# A nanobody against a Caulobacterales RelE/ParE family toxin

Target, a type II toxin-antitoxin system RelE/ParE family toxin: MKVRISAPAAAELAAAVAYLWAENPTAARAVGAAIERAIESLTDFPHRGRSGQFPGTRELPVRNAPYVVIYAVRDEDVLVLRIRHTSRDPSP

Starting nanobody (VHH): QVQLVESGGGLVQAGGSLRLSCAASGFTSLILLMAWYRQAPGKEREWVAAISGYSDYTKYADSVKGRFTISRDNAKNTVYLQMNSLKPEDTAVYYCYVYSGRDYWGQGTQVTVSA

The two are predicted to dock like this:
Amino acid sequence: MKVRISAPAAAELAAAVAYLWAENPTAARAVGAAIERAIESLTDFPHRGRSGQFPGTRELPVRNAPYVVIYAVRDEDVLVLRIRHTSRDPSP
Amino acid sequence: QVQLVESGGGLVQAGGSLRLSCAASGFTSLILLMAWYRQAPGKEREWVAAISGYSDYTKYADSVKGRFTISRDNAKNTVYLQMNSLKPEDTAVYYCYVYSGRDYWGQGTQVTVSA
């Protein structure tokens, strides 16, 4: 199953990496890789995330990073909607 | 093939300005971060500034805050470094850097700031 990344989610992934880069590039790469691996897993396991806050959405906590991938399973693909930091205030 | 092409380096007097450019091409994965690093003679390569690949989020090393501005043109996949109020200690080879699942480095452009 194809996985597509929305513009907001791409921006959030890029921001997570950029936020850490100044302090610890090794940590920034590890977080970026962890999020990308979580997104890639949805190719084979689109329903592994829990039911999301809004109808039709699912949430996949990222292993070894404080992020959650918010996504929707559609007929032909998976759309990643948001990538949110777990210690920040929730978005609607 | 991935290419990073830097330009804009040169010789300038202290207090002057230069604008560096780096055109990125050939990327098939998300460009997550674009950055500038520099290396002065006898010193280790150091980070200067970074910008997110998809937003206006920027960060700067303390030594350049308020003097340098990083920016990006998404239509051209080009990152810029506007360097103002240049000092002799800014003299270095400046390297364009991209993170896109892997590290990509430019060949560097020389910036020389004379007293």

Numbering runs sequentially along each chain, not by an antibody scheme. All structures and binding effects here are computed, and would need experiments to confirm them.

The site is mostly helical. An alanine-rich stretch of the target from A10 to A22 also presents L13, V17, Y19 and W21. Target R29, G32, A33 and E36 follow in helix, and I5 lies on a strand.

The starting binder covers this surface with CDR1 (L32, L33), CDR2 (S52, Y54, Y57, K59), CDR3 (Y97, Y99, D103) and the framework (Y37, W47). Every mutation is made in the binder and compared with the parent sequence, meaning the best design so far.

## CDR3 and CDR1 side chains

After Y99G in CDR3, the predicted affinity for the target is much lower. Binder Y99 lies against target W21 and R29, whereas the glycine design cannot be placed on the target with confidence. Losing the ring probably removes an important packing surface and leaves the loop more flexible.

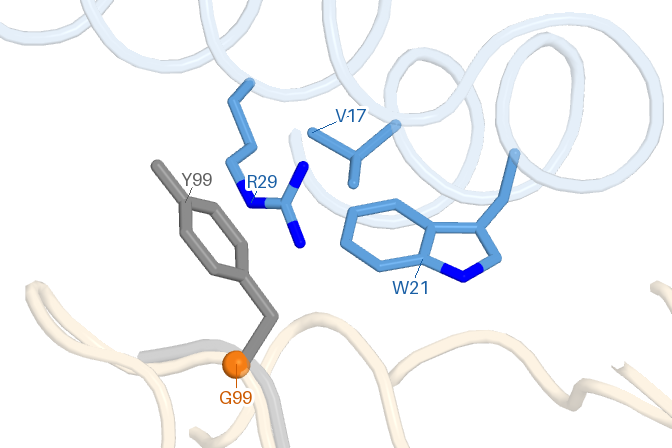
Y99G laid onto the parent's pose near target V17, W21 and R29, with the old side chain gray, the new one orange and target residues blue. Here and below, any dashes link polar atoms that lie close in one sampled model; only those that persist from model to model count as bonds in the text.

The computed verdict on L30K in CDR1 is reduced binding. The leucine only brushes target I5 and L13, and the lysine keeps just a faint touch on I5. These nonpolar neighbors offer nothing to pair with a charge, which may explain why even a peripheral leucine is preferred.

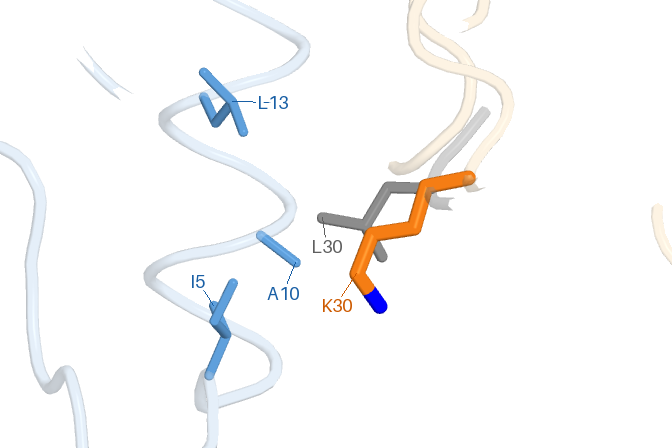
L30K with target I5, A10 and L13.

Predicted affinity following Y99W turns out far lower. The tryptophan still meets target W21 and R29 and also reaches A33, while binder L30 settles against target I5. The added contacts do not explain the loss, though the larger ring may fit the space less comfortably. The starting sequence remains the parent.

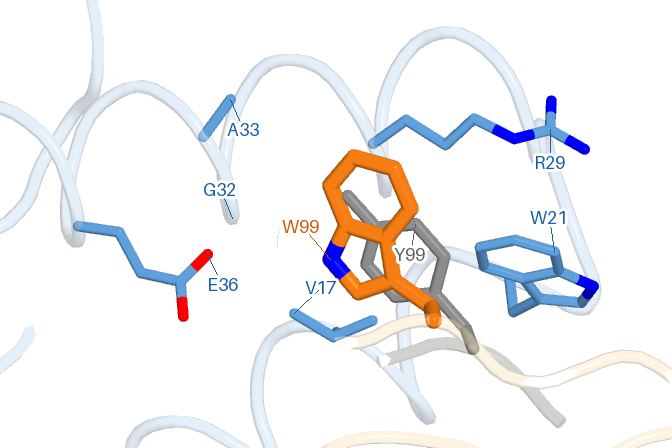
Y99W with target V17, W21, R29, G32, A33 and E36.

## CDR2 and the far end of CDR3

Here's the takeaway for Y57S in CDR2: modelled binding holds roughly steady. The tyrosine rests on target A18 and Y19, while the serine makes no lasting contact. Binder L33, W47 and S52 also lose their packing on target V17, A22 and A14, respectively, and binder Y99 gains a hydrogen bond to the backbone of target R29. The interface seems able to readjust without this ring, but the mutation is not kept.

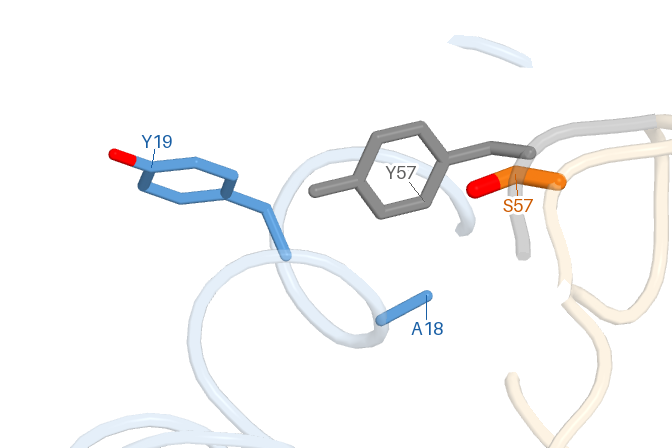
Y57S with target A18 and Y19.

In the presence of D103Y in CDR3, predicted binding appears greatly diminished. The aspartate forms a salt bridge with target R29, and with tyrosine no reliable pose emerges. A bulky, neutral ring cannot replace that charge pairing, which is the likely cost.

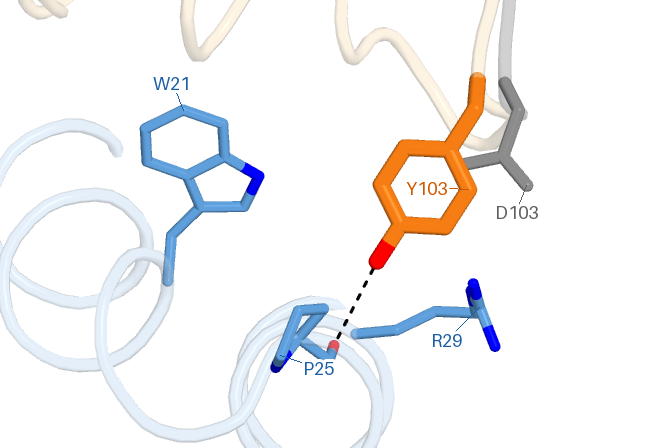
D103Y with target W21, P25 and R29.

G101F in CDR3 appears beneficial to binding in the prediction. The glycine hardly reaches target E36, but the phenylalanine packs against target L13, G32 and E36. Because G32 has no side chain, it plausibly leaves room for a flat ring to lie close to the helix.

Elsewhere, binder R102 gains a salt bridge with target E36 and binder L30 packs on target I5 and A10, while binder S52 loosens from target A14. The benefit may therefore extend beyond the ring itself. G101F joins the parent sequence.

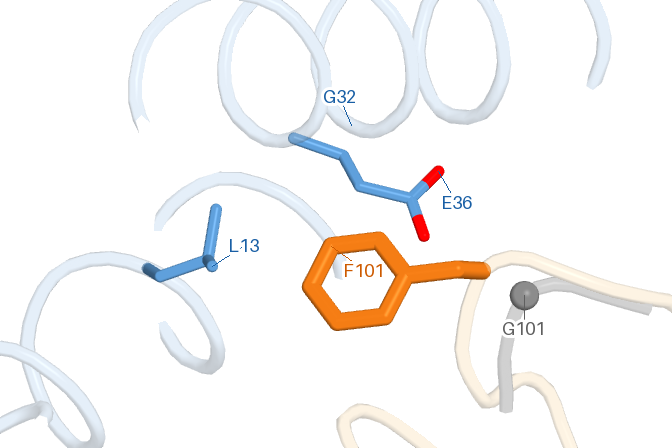
G101F with target L13, G32 and E36.

## Around target A18 and W21

After Y97E in CDR3, the computed affinity is about the same. The glutamate preserves the tyrosine's packing on target W21 and adds a salt bridge to target R29, against which binder D103 now packs too. The new charge pair may only repay the cost of taking a carboxylate out of water. The parent keeps Y97.

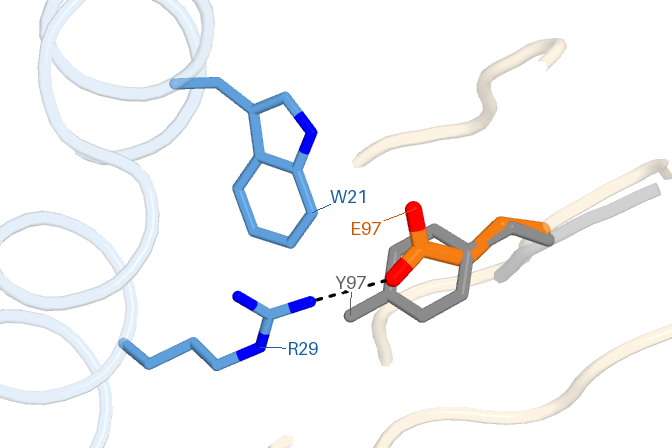
Y97E with target W21 and R29.

The predicted verdict on S52W in CDR2 is sharply reduced binding. The serine sits lightly over target A14, A15 and A18, whereas the tryptophan presses on V17, A18 and W21. Binder L33 loses target A18, and binder Y54 loses target A14. The large ring seems to make its contacts by displacing well-placed neighbors.

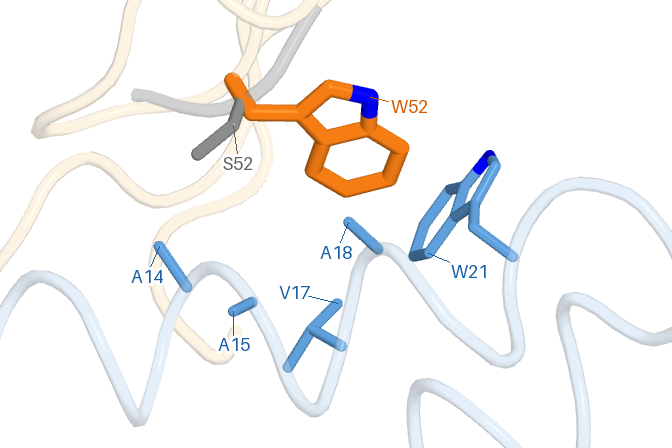
S52W with target A14, A15, V17, A18 and W21.

Modelled affinity following Y97R turns out much lower. The tyrosine's contact with target W21 gives way to a complex with no dependable pose. This position is within reach of target R29, so repulsion between the arginines is a reasonable explanation, especially as glutamate is tolerated.

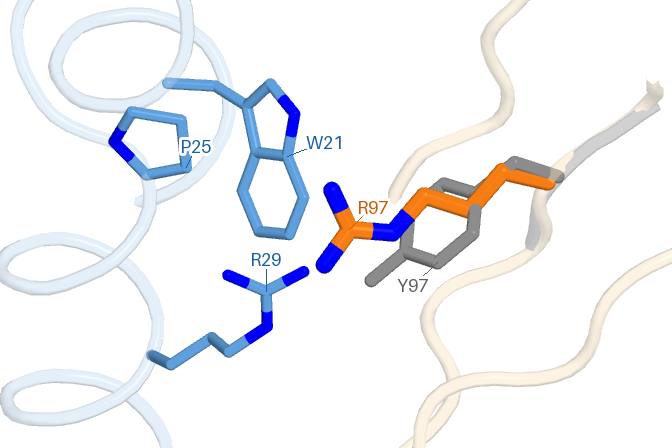
Y97R laid onto the parent's pose near target W21, P25 and R29.

For L33A in CDR1, the takeaway is that predicted binding deteriorates badly. Binder L33 spans target V17, A18 and W21 at the center of the site, and the alanine design finds no convincing placement. A methyl group is probably too short to fill this hydrophobic space.

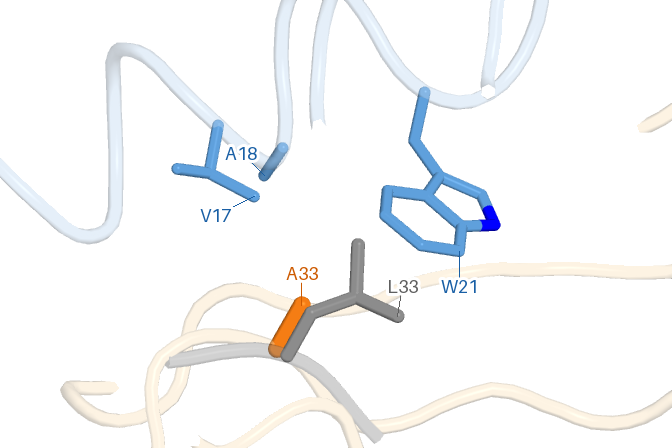
L33A with target V17, A18 and W21.

In the presence of Y97M, computed binding appears enhanced. Methionine packs on target W21 just as tyrosine does, so the contacts alone do not account for the gain. A flexible, nonpolar side chain may follow the indole surface more closely, without a hydroxyl to accommodate. The parent sequence now carries G101F + Y97M.

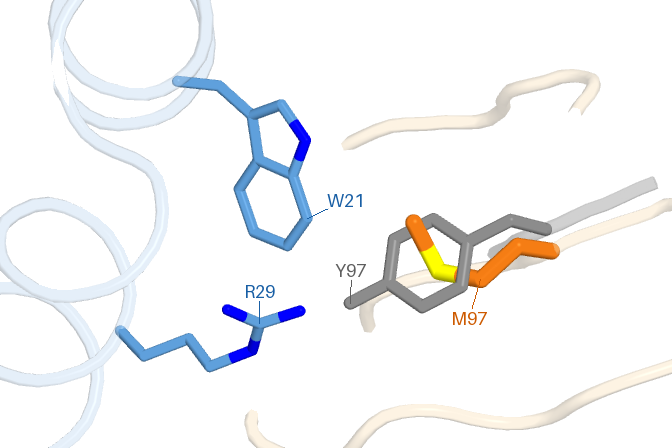
Y97M with target W21 and R29.

## CDR2 and the hydrophobic center

K59S in CDR2 appears favorable for predicted binding. In this parent the lysine leans on target A22, while the serine only grazes it. No new contact explains the improvement. The lysine has no salt bridge to the target, so removing a long, unpaired charge from the interface may help. The parent sequence becomes G101F + Y97M + K59S.

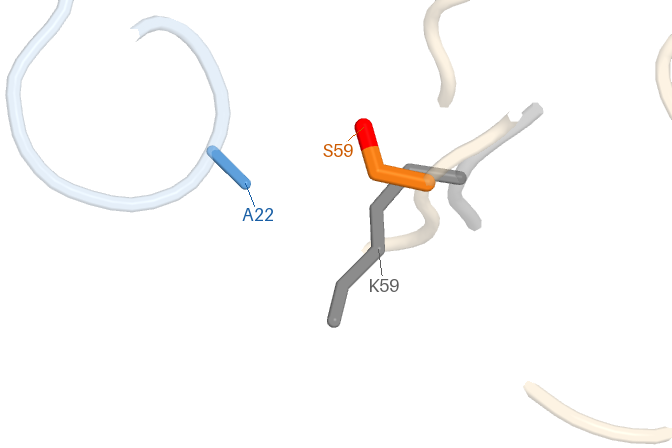
K59S with target A22.

After L33N, the modelled affinity is far lower. The leucine's packing on target V17, A18 and W21 is replaced by an uncertain pose. Asparagine is close to leucine in size, but its amide is polar. Together with L33A, this suggests that the position needs both bulk and hydrophobicity.

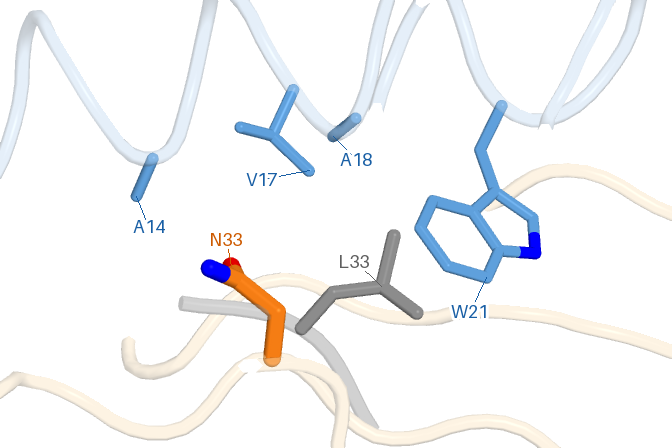
L33N laid onto the parent's pose near target A14, V17, A18 and W21.

The computed verdict on Y57S, now made in the updated parent, is essentially unchanged binding. Again the packing on target A18 and Y19 disappears, and the serine finds no steady partner. A similar outcome in both backgrounds suggests that this ring contributes little overall. Y57 stays in the parent.

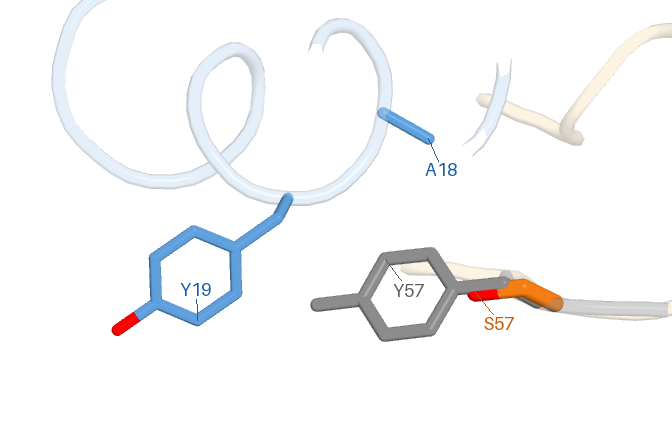
Y57S with target A18 and Y19.

Predicted affinity following Y99V turns out much lower. Binder Y99 now touches target V17 as well as W21 and R29, and the valine design yields no trustworthy pose. Hydrophobicity alone is apparently not enough. With glycine, valine and tryptophan all faring poorly, the position seems to need the particular size and shape of tyrosine.

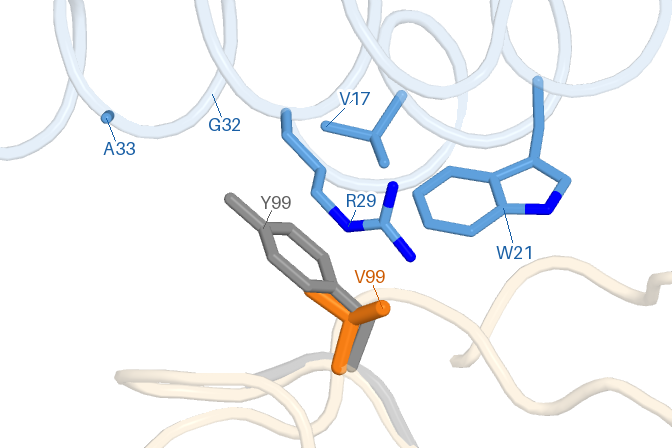
Y99V with target V17, W21, R29, G32 and A33.

## Binder positions 101 and 52

The takeaway for F101R is that computed binding stays about level. The phenylalanine's contacts with target L13 and G32 are lost, but the arginine packs on E36 and forms salt bridges with target E36 and E40. Charge pairing on this acidic side of the site seems to make up for the missing ring. The parent retains F101.

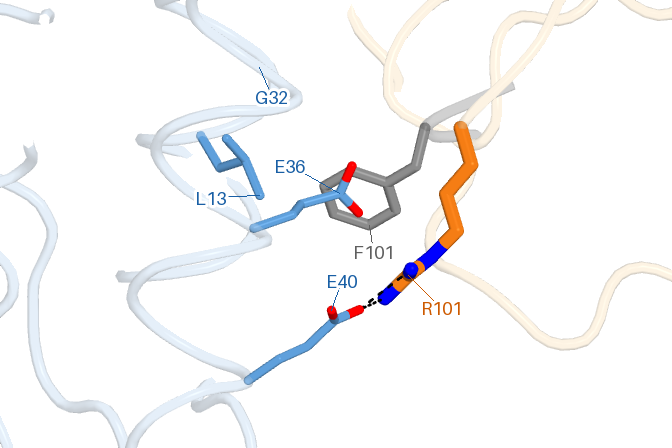
F101R with target L13, G32, E36 and E40.

In the presence of S52N, predicted binding appears largely unaffected. The asparagine turns the serine's light touches into packing on target A14 and A18, while binder Y57 loses target Y19. There seems to be room for a modestly larger side chain, though with no net gain, and S52 stays.

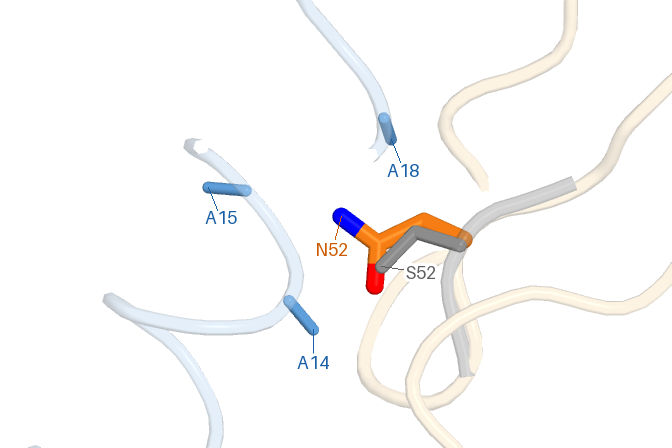
S52N with target A14, A15 and A18.

F101L appears detrimental to modelled binding. Where phenylalanine covers target L13, G32 and E36, leucine only skims E36. Binder S52 regains packing on target A14, evidently too little to compensate. Leucine offers neither the broad face of phenylalanine nor the charge of arginine, which probably explains why it falls behind both.

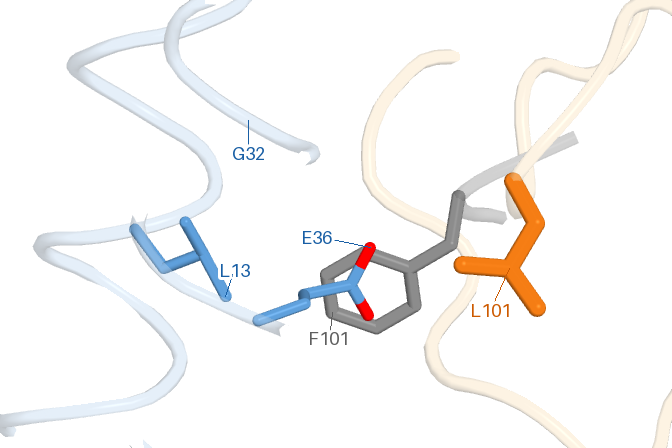
F101L with target L13, G32 and E36.

After S52Y, the predicted affinity is far lower. In place of the serine's slight contacts, the tyrosine packs on target A18 and W21. Binder L33 loses target V17 and A18, and binder Y37 loses its hydrogen bond to target W21. As with tryptophan, an aromatic ring here seems to crowd the center of the interface.

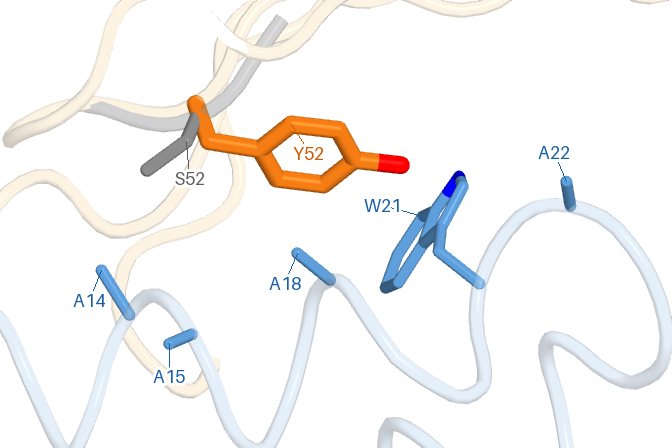
S52Y with target A14, A15, A18, W21 and A22.

## What the target wants

The best design carries K59S + Y97M + G101F. Its predicted binding is far better than that of the starting nanobody, and its interface is modelled with confidence.

Final sequence: QVQLVESGGGLVQAGGSLRLSCAASGFTSLILLMAWYRQAPGKEREWVAAISGYSDYTSYADSVKGRFTISRDNAKNTVYLQMNSLKPEDTAVYYCMVYSFRDYWGQGTQVTVSA

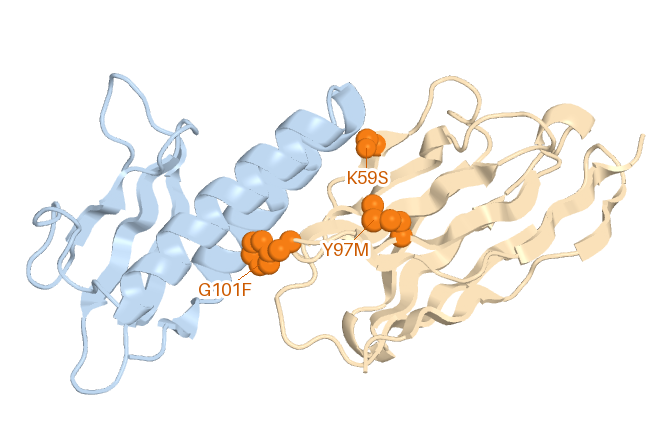
The whole final complex, with the target pale blue, the binder pale orange and side chains that differ from the start as orange spheres.

The predictions favor a closely fitted hydrophobic center around target V17, A18 and W21. Binder L33 and Y99 carry it, and every replacement tried at either position fares much worse. Methionine is the best residue tried at binder position 97, beside target W21. Framework Y37 hydrogen-bonds to that tryptophan and W47 packs against it, while binder L32 and Y54 cover the helix around target A14, although none of these is tested by mutation.

Around that center, the predictions favor complementary charges: binder D103 opposite target R29, and binder R102 opposite target E36. Binder position 101 does best with phenylalanine lying over target L13 and G32, or about equally with arginine reaching E36 and E40. Leucine is preferred to lysine at binder position 30 and serine to lysine at 59. Position 52 suits a small residue such as serine or asparagine, and position 57 accepts tyrosine or serine.

The computed results argue against aromatic bulk at binder position 52, arginine at 97, tyrosine in place of D103, leucine or glycine at 101, and a shorter or polar residue at 33. Extra contacts are not enough on this target, since the predictions penalize large side chains that gain them at the expense of the existing fit.